The starting design is a 64-residue minibinder of two helices, set against a NUDIX hydrolase from the Terrabacteria group. All structures and outcomes described here are model predictions, with no experimental check.

Target sequence: MYVTEELLAAAARRWGEPRRLELEFAITPRERGVIHSTSQPDRAHDVTFFIEHDGRFAVIAKPFFPPGVWRAPSGGLLPGEDIETGAKREALEETGLEIELRHYLLRIEARFTLDGEIEPWRTQVFLTRAASGDLAPRDTREIRAARWATREEIQGPIRAALLATGYPLFRYRVALTDATFERMDEVAAAR

Starting binder sequence: MKEERKEYLEYKLEKIKMNLYFSADLIIYYAANGADPDDLKKEIRAFFDLLEHFREVEKEYEEV

Folding the sequences together gives this model.
């Protein structure tokens, strides 16, 4: 059991109650193959980190991402690993940044559907902060590049590039990212 | 510990495998949508570089 109710409740107590979001996307047989490639249900999750530094957010590209496609860094928890430890490990691997978790923004339950079958996916989204702006991905075989992007870039050309693929997994990232910035605005307004 | 390293490598293998499937599907997508042949070559190289990485991690896992 990687992601448990107890683990999520502990995160909510430390970094705030997240908005719960349920999303559904129709997928193709090949996309189902991507989701199912692990063959382990406990691996069907990620933690996604919007790492802020000087009003910009860290984004990464995998070696195979189309031109202009970037997303927030993300990764899965190890068995028994808490969210803070997993988030810090993945951020260091994918960006080289040391992060501090600030807000637990979203608890997402995704349903990828094909021919009446459902492939579940869970994502926990955090606002985090880095003191240093020095990007140096450690996992250079899995990360082609990391860079700083403004909210305008993420909500403009990056969002457009993701949508232009037509790919449900990238459309999921767009929906996630849109909801994240909405949540950031809500958190800022409630102060 | 040997168990902690093995567990991490299992995670890495599963993550890389998912990305290999993703990479392969995107290559098909590029080809179907008229991608420049030079861009396709780059994406195919990215796939095989990632596969090499997978095999290296797999070898390390078997040695733990």
């Amino acid at each position: 059991m990687y992601v448990t109710e107890e683990l999520l409740a502990a995160a909510a107590r430390r970094w705030g109650e997240p908005r719960r979001l349920e999303l559904e996307f129709a997928i193709t047989p090949r996309e189902r193959g991507v989701i199912h490639s692990t063959s382990q249900p406990d691996r069907a999750h990620d933690v996604t980190f919007f790492i802020e530094h000087d009003g910009r957010f860290a984004v990464i590209a995998k070696p195979f991402f189309p031109p202009g496609v970037w997303r927030a860094p993300s990764g899965g928890l190890l068995p028994g690993e808490d969210i803070e430890t997993g988030a810090k490990r993945e951020a260091l691997e994918e960006t080289g940044l040391e992060i501090e978790l600030r807000h637990y923004l979203l608890r997402i339950e995704a349903r990828f559907t094909l021919d009446g079958e459902i492939e579940p996916w869970r994502t926990q989204v955090f606002l985090t902060r880095a003191a240093s702006g020095d990007l140096a991905p450690r996992d250079t075989r899995e990360i082609r590049a990391a860079r700083w992007a403004t909210r305008e870039e993420i909500q403009g050309p990056i969002r457009a590039a993701l949508l232009a693929t037509g790919y449900p997994l990238f459309r999921y990232r767009v929906a996630l990212t849109d909801a994240t910035f909405e949540r950031m605005d809500e958190v800022a307004a409630a102060r | 510990m040997k168990e902690e390293r093995k567990e991490y490598l299992e995670y890495k293998l599963e993550k890389i495998k998912m990305n290999l499937y993703f990479s392969a599907d995107l290559i098909i997508y590029y080809a179907a949508n008229g991608a420049d042949p030079d861009d396709l070559k780059k994406e195919i190289r990215a796939f095989f570089d990632l596969l090499e990485h997978f095999r290296e991690v797999e070898k390390e896992y078997e040695e733990v």

Helix 1 of the binder makes most of the contacts. Near its beginning, Y8, Y11, K12 and K15 form hydrogen bonds and salt bridges with an acidic region that includes target E90, E93, D139 and E142. Farther along, binder F22 and L26 rest on target F64, Y167 and F170. Helix 2 reaches the target loops bearing P63 and F64 and bearing R141 and E142. Each round makes replacements in the binder and compares the variant with the reference, the best design up to that point.

Round 1 introduces S23W, Y29Q and H53R, and predicted binding is much weaker. Binder W23 extends from target F64 to P63, while binder Q29 gives up the tyrosine's hydrogen bond to the target T165 backbone for one to Y167. Binder R53 forms salt bridges with target D139 and E142, but it also brings a positive charge close to target R141, and binder K12 loses its own bridge to D139. Charge repulsion or the bulk of tryptophan may outweigh the new contacts. The starting design remains the reference.

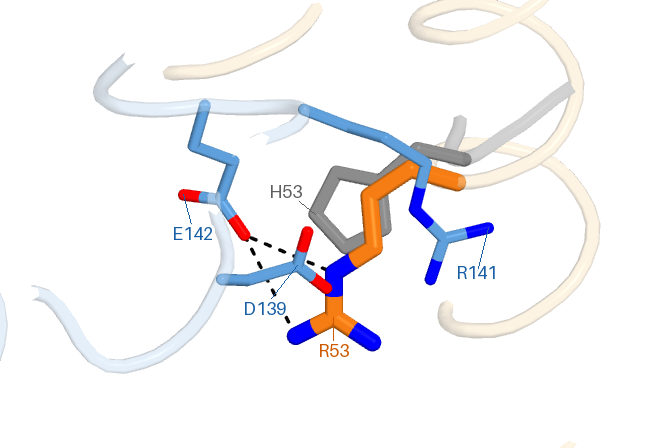
H53R is shown with target D139, R141 and E142, with the old side chain in gray, the new one in orange and target residues in blue. Here and below, any dashes link polar atoms that lie close in one sampled model; the discussion ignores those that don't recur across predictions.

Round 2 pairs Y30F with E43M, and computed binding goes up. Without the hydroxyl, binder F30 keeps its contact with target P66 and adds T165. Binder E43 lies against target F64, whereas M43 only grazes it, and binder F22 gains contact with target F65. Both replacements remove polar groups beside a largely nonpolar loop, which plausibly lowers the cost of displacing water, although neither is tested alone. Both are carried forward.

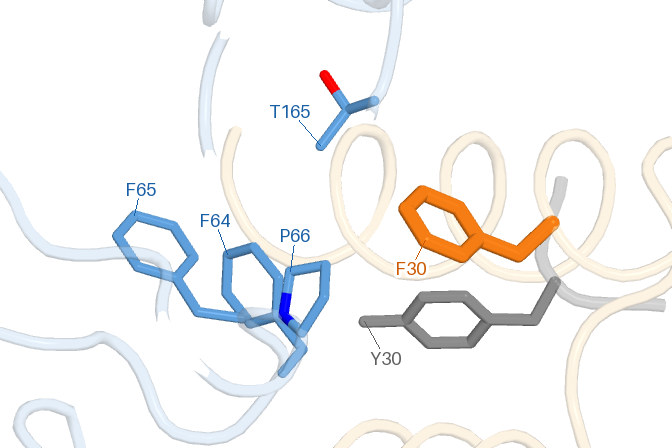
Y30F is shown with target F64, F65, P66 and T165.

Round 3 tests F30E and E56N, leaving predicted binding essentially unchanged. Binder E30 still lies on target P66 but no longer reaches T165, so an aromatic ring appears dispensable here. Binder N56 cannot keep the salt bridge to target R141, but binder E52 forms one instead, which may compensate. Neither replacement is kept.

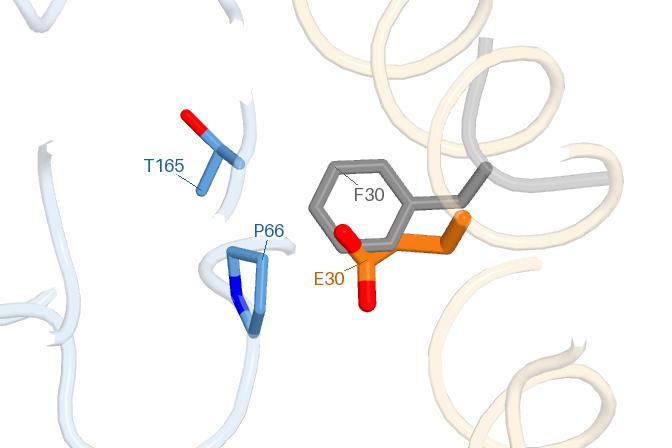
F30E is shown with target P66 and T165.

With N19D and D49R in round 4, the variant is predicted to bind about as well as the reference. Binder D19 retains the contact with target F64 and adds a salt bridge to K62, but it also approaches the negative charge of target E142, so the two effects may cancel. Binder position 49 hydrogen bonds to target R141 through its backbone, and that bond survives the charge reversal. The reference stands.

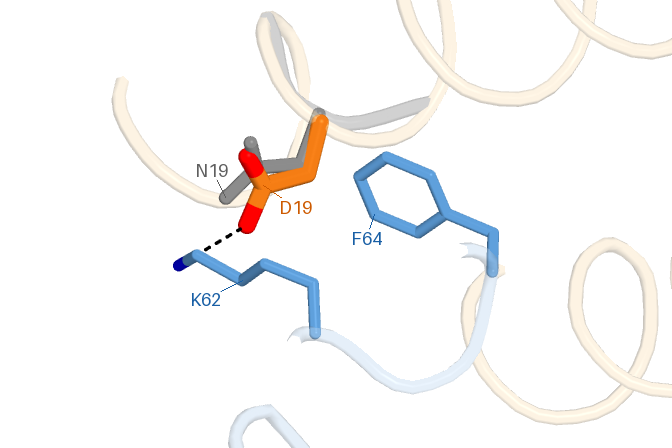
N19D is shown with target K62 and F64.

Round 5 combines D25L, K42F and F47R, and predicted binding is stronger. Binder D25 makes a salt bridge with target R30 and a hydrogen bond with Y167, but sits near the like charge of target E31. Leucine gives up those polar interactions, removes the repulsion and packs against target R30, V34 and Y167. This site may therefore suit a hydrocarbon better than an acid. Binder F42 gains contact with target R144, while position 47 has no stable contact before or after. Nearby, binder L26 adds contacts with target F65 and T165, and farther away binder E14 gains a salt bridge to target R43. The credit cannot be divided among the replacements, and all three enter the new reference.

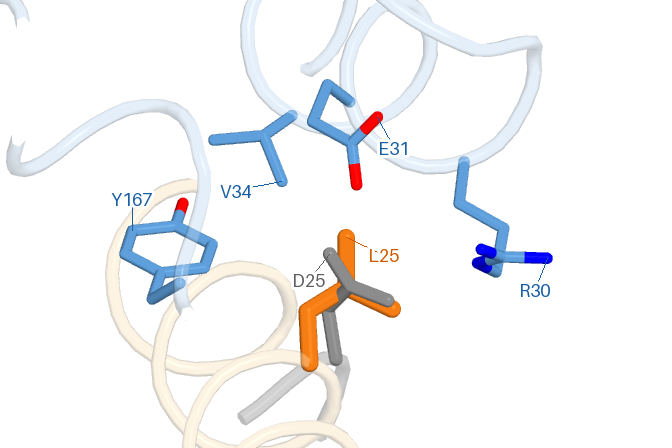
D25L is shown with target R30, E31, V34 and Y167.

In round 6, N19I and E52Y are computed to be strongly unfavorable. Binder N19 touches both target K62 and F64 in this reference, and isoleucine keeps only F64. Since aspartate is tolerated in round 4, the position may favor a small polar group beside the lysine over a branched hydrocarbon. Binder residue 52 scarcely reaches target R141 in either form, so its contacts explain little. Binder E14 also loses its salt bridge to target R43, and the variant is dropped.

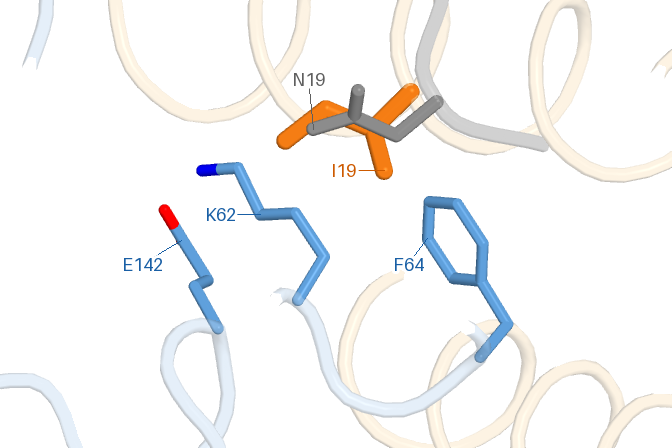
N19I is shown with target K62, F64 and E142.

Round 7 makes E14Y, F22L and F42G, with no appreciable change in computed binding. Binder Y14 trades a salt bridge with target R43 and a hydrogen bond with S39 for packing on T38 and R43 and a bond to the R43 backbone. Binder L22 holds target F64 and Y167 but loses F65 and F170, and G42 loses target R144. Added packing by binder E7, Y8 and Y11 may offset these losses. The result suggests that binder F42 is not essential, and the reference is retained.

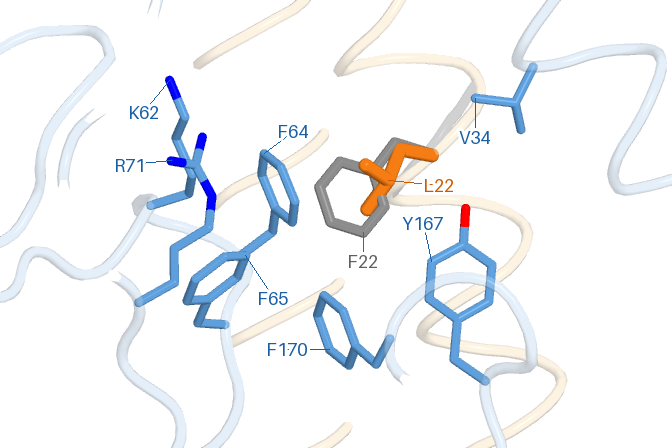
F22L is shown with target V34, K62, F64, F65, R71, Y167 and F170.

Round 8 brings E14F and L50R, and the variant is predicted to bind far worse. It has no reliable bound arrangement, so only the old contacts can guide interpretation. Phenylalanine cannot reproduce the polar bonds of binder E14 to target S39 and R43, although the similar tyrosine is tolerated in round 7. Suspicion therefore falls more on L50R, which puts a charge where leucine covers target F64. Both replacements are discarded.

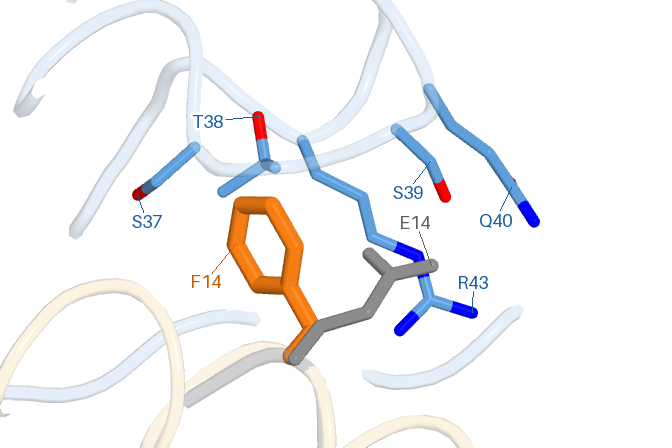
E14F, overlaid on the reference pose, is shown with target S37, T38, S39, Q40 and R43.

After M18F, Y29L and H53Y in round 9, predicted binding is reduced. In this reference, binder Y29 hydrogen bonds to target R30 and E31 and lies along G166, Y167 and P168, whereas leucine retains only Y167. Its neighbors suffer too, with binder L26 and F30 losing interactions with target T165. Binder F18 packs more fully than methionine on target V34 and W121, and binder Y53 stays on target R141 and E142 without the histidine's hydrogen bond. The loss of Y29 is a plausible cause, and the reference is unchanged.

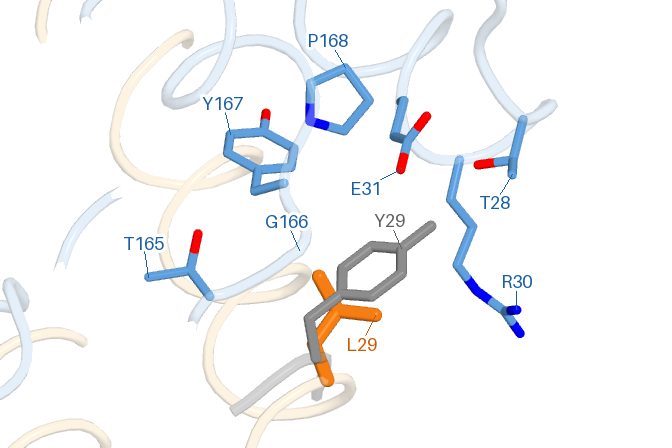
Y29L is shown with target T28, R30, E31, T165, G166, Y167 and P168.

Round 10 joins A46G with H53Y, and computed binding stays about level. Glycine loosens the contact that binder A46 makes with target P63 and F64, while binder F30 and N33 gain interactions with target A164. Binder Y53 again lacks the hydrogen bond to target E142. Its tolerance here suggests that the decline in round 9 owes more to position 18 or 29. Neither replacement is adopted.

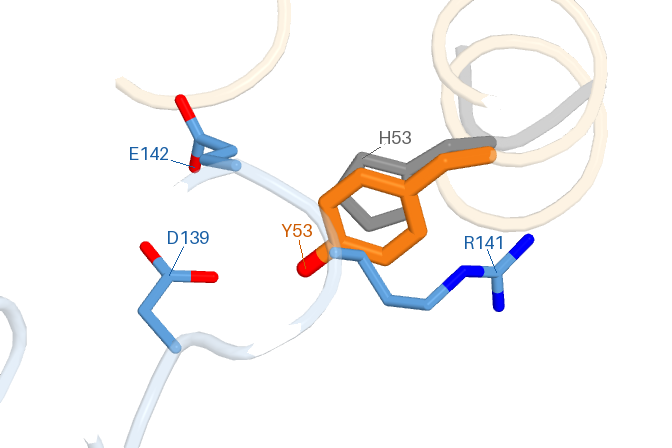
H53Y is shown with target D139, R141 and E142.

Round 11 applies L26H and N33M, and computed binding goes down sharply. Binder L26 sits amid target F64, F65, T165, Y167 and F170. Histidine remains in this pocket but loses F65 and T165 while reaching P66, and binder F22 loses target F65 and Y167. A polar ring probably fits poorly among these aromatic side chains. Binder M33 also gives up the asparagine's contact with target T165, which may contribute. The variant is set aside.

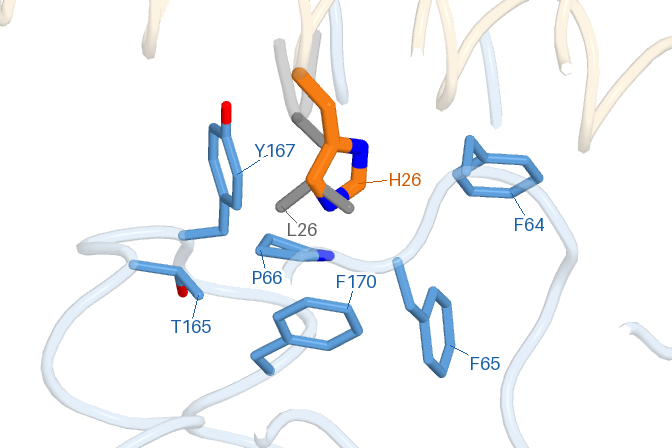
L26H is shown with target F64, F65, P66, T165, Y167 and F170.

For L26Q, L50I and E52Q in round 12, predicted binding is far weaker. The variant cannot be placed on the target with confidence. Glutamine would bury an amide in the aromatic pocket of binder L26, and isoleucine changes the shape that binder position 50 presents to target F64. Binder E52 makes only marginal contact with target R141, making it the less likely cause. The reference is kept.

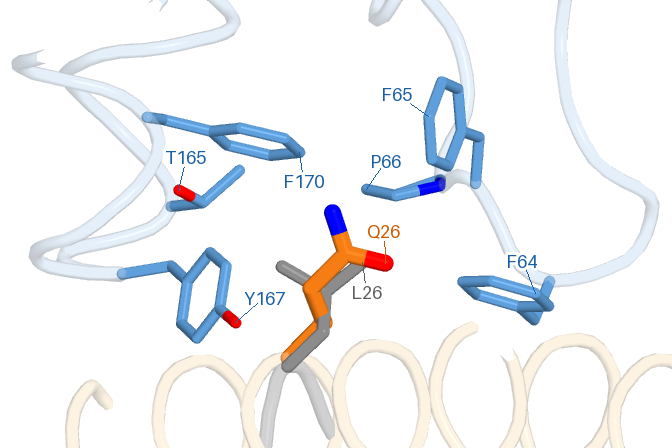
L26Q, overlaid on the reference pose, is shown with target F64, F65, P66, T165, Y167 and F170.

Round 13 introduces Y11N, M18V and F22M, and predicted binding is about the same. Binder N11 loses the tyrosine's hydrogen bonds to target E90 and the G76 backbone and only brushes L78. Binder V18 settles against target S37 and T38, which methionine touches lightly. Binder M22, like leucine earlier, keeps target F64 and Y167, suggesting that a nonpolar side chain suffices. A new salt bridge from binder K15 to target E93 may offset some of the losses. Nothing is carried forward.

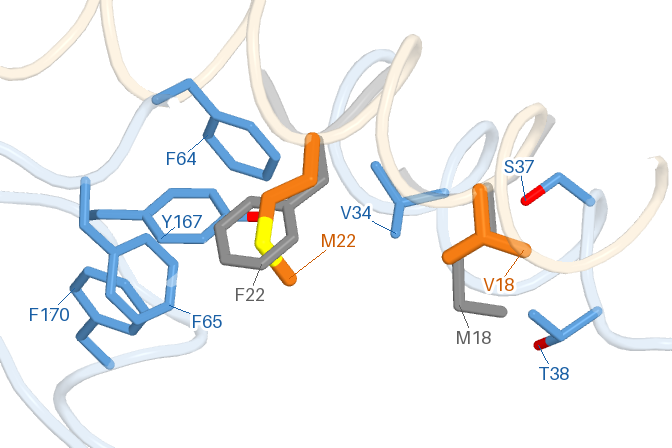
F22M and M18V are shown with target V34, S37, T38, F64, F65, Y167 and F170.

In round 14, the pair E14Q and L26R is computed to be highly unfavorable. No dependable complex emerges. Binder Q14 cannot form a salt bridge with target R43, but neither can the tolerated tyrosine. The likelier problem is binder R26, which would push a long, charged side chain into the pocket lined by target F64, Y167 and F170. The reference again stands.

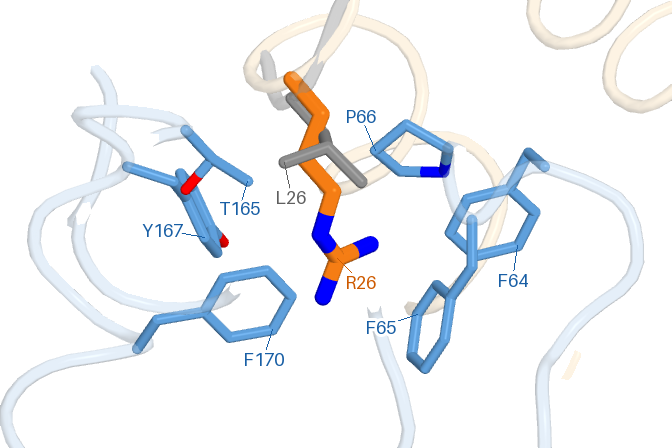
L26R, overlaid on the reference pose, is shown with target F64, F65, P66, T165, Y167 and F170.

Round 15 tests L25K, N33R and H53Q, and the design is predicted to bind much worse. Its position on the target is uncertain. Lysine would replace the packing of binder L25 on target V34 and Y167 with a positive charge next to target R30. Arginine is much larger than binder N33 at target T165, and glutamine removes the ring of binder H53 from target R141 and E142. Any of these could contribute, and none is retained.

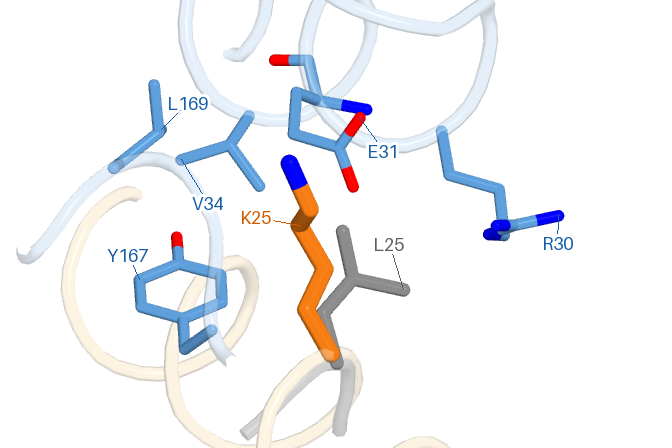
L25K, overlaid on the reference pose, is shown with target R30, E31, V34, Y167 and L169.

Round 16 combines A46L, H53D and E56K, and predicted binding is greatly reduced. There is no trustworthy pose from which to read new contacts. Leucine may be too large for the space that binder A46 fills against target P63 and F64, where glycine is tolerated. Binder D53 would place an acid near target E142, and binder K56 would turn a salt bridge with target R141 into a repulsion. The variant is rejected.

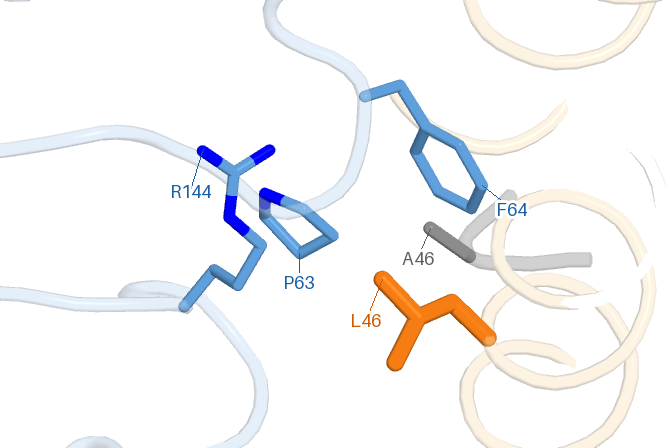
A46L is shown with target P63, F64 and R144.

The best design overall is the round 5 variant, carrying D25L, Y30F, K42F, E43M and F47R. Its predicted binding is improved over the start, and its interface is modelled with confidence.

Final binder sequence: MKEERKEYLEYKLEKIKMNLYFSALLIIYFAANGADPDDLKFMIRARFDLLEHFREVEKEYEEV

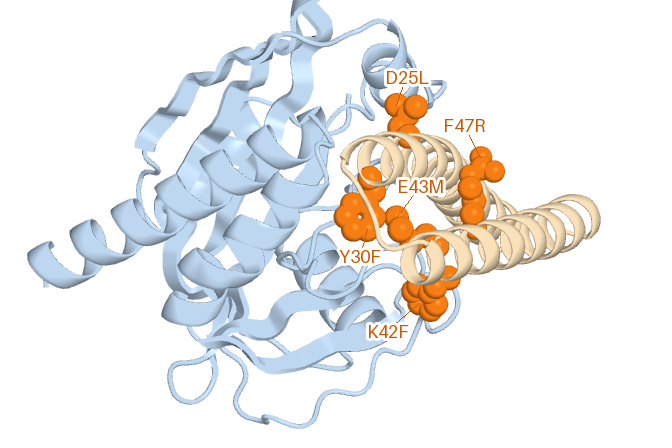
The whole final complex is shown with the target in pale blue, the binder in pale orange and the side chains that differ from the start as orange spheres.

The predictions favor a binder that covers the target's aromatic patch of F64, F65, Y167 and F170 with nonpolar side chains, although every inference rests on combined replacements. Leucine is favored at binder position 26, where all variants with polar or charged residues fare far worse. Binder L25 and L50 flank this core, position 22 accepts phenylalanine, leucine or methionine, and position 46 appears to need a small residue. Around the core, the predictions favor tyrosine at binder position 29 along target G166 to P168, asparagine or aspartate at 19 beside target K62, and histidine or tyrosine at 53 against target R141 and E142. Binder N33 is best left in place, while positions 11, 30, 42 and 49 appear more forgiving. Extra salt bridges do not reliably strengthen predicted binding. The changes to avoid are polar groups buried in the aromatic patch, added bulk against target P63 and F64, and side chains at binder positions 25 and 53 that carry a charge, since each site has both acidic and basic target neighbors.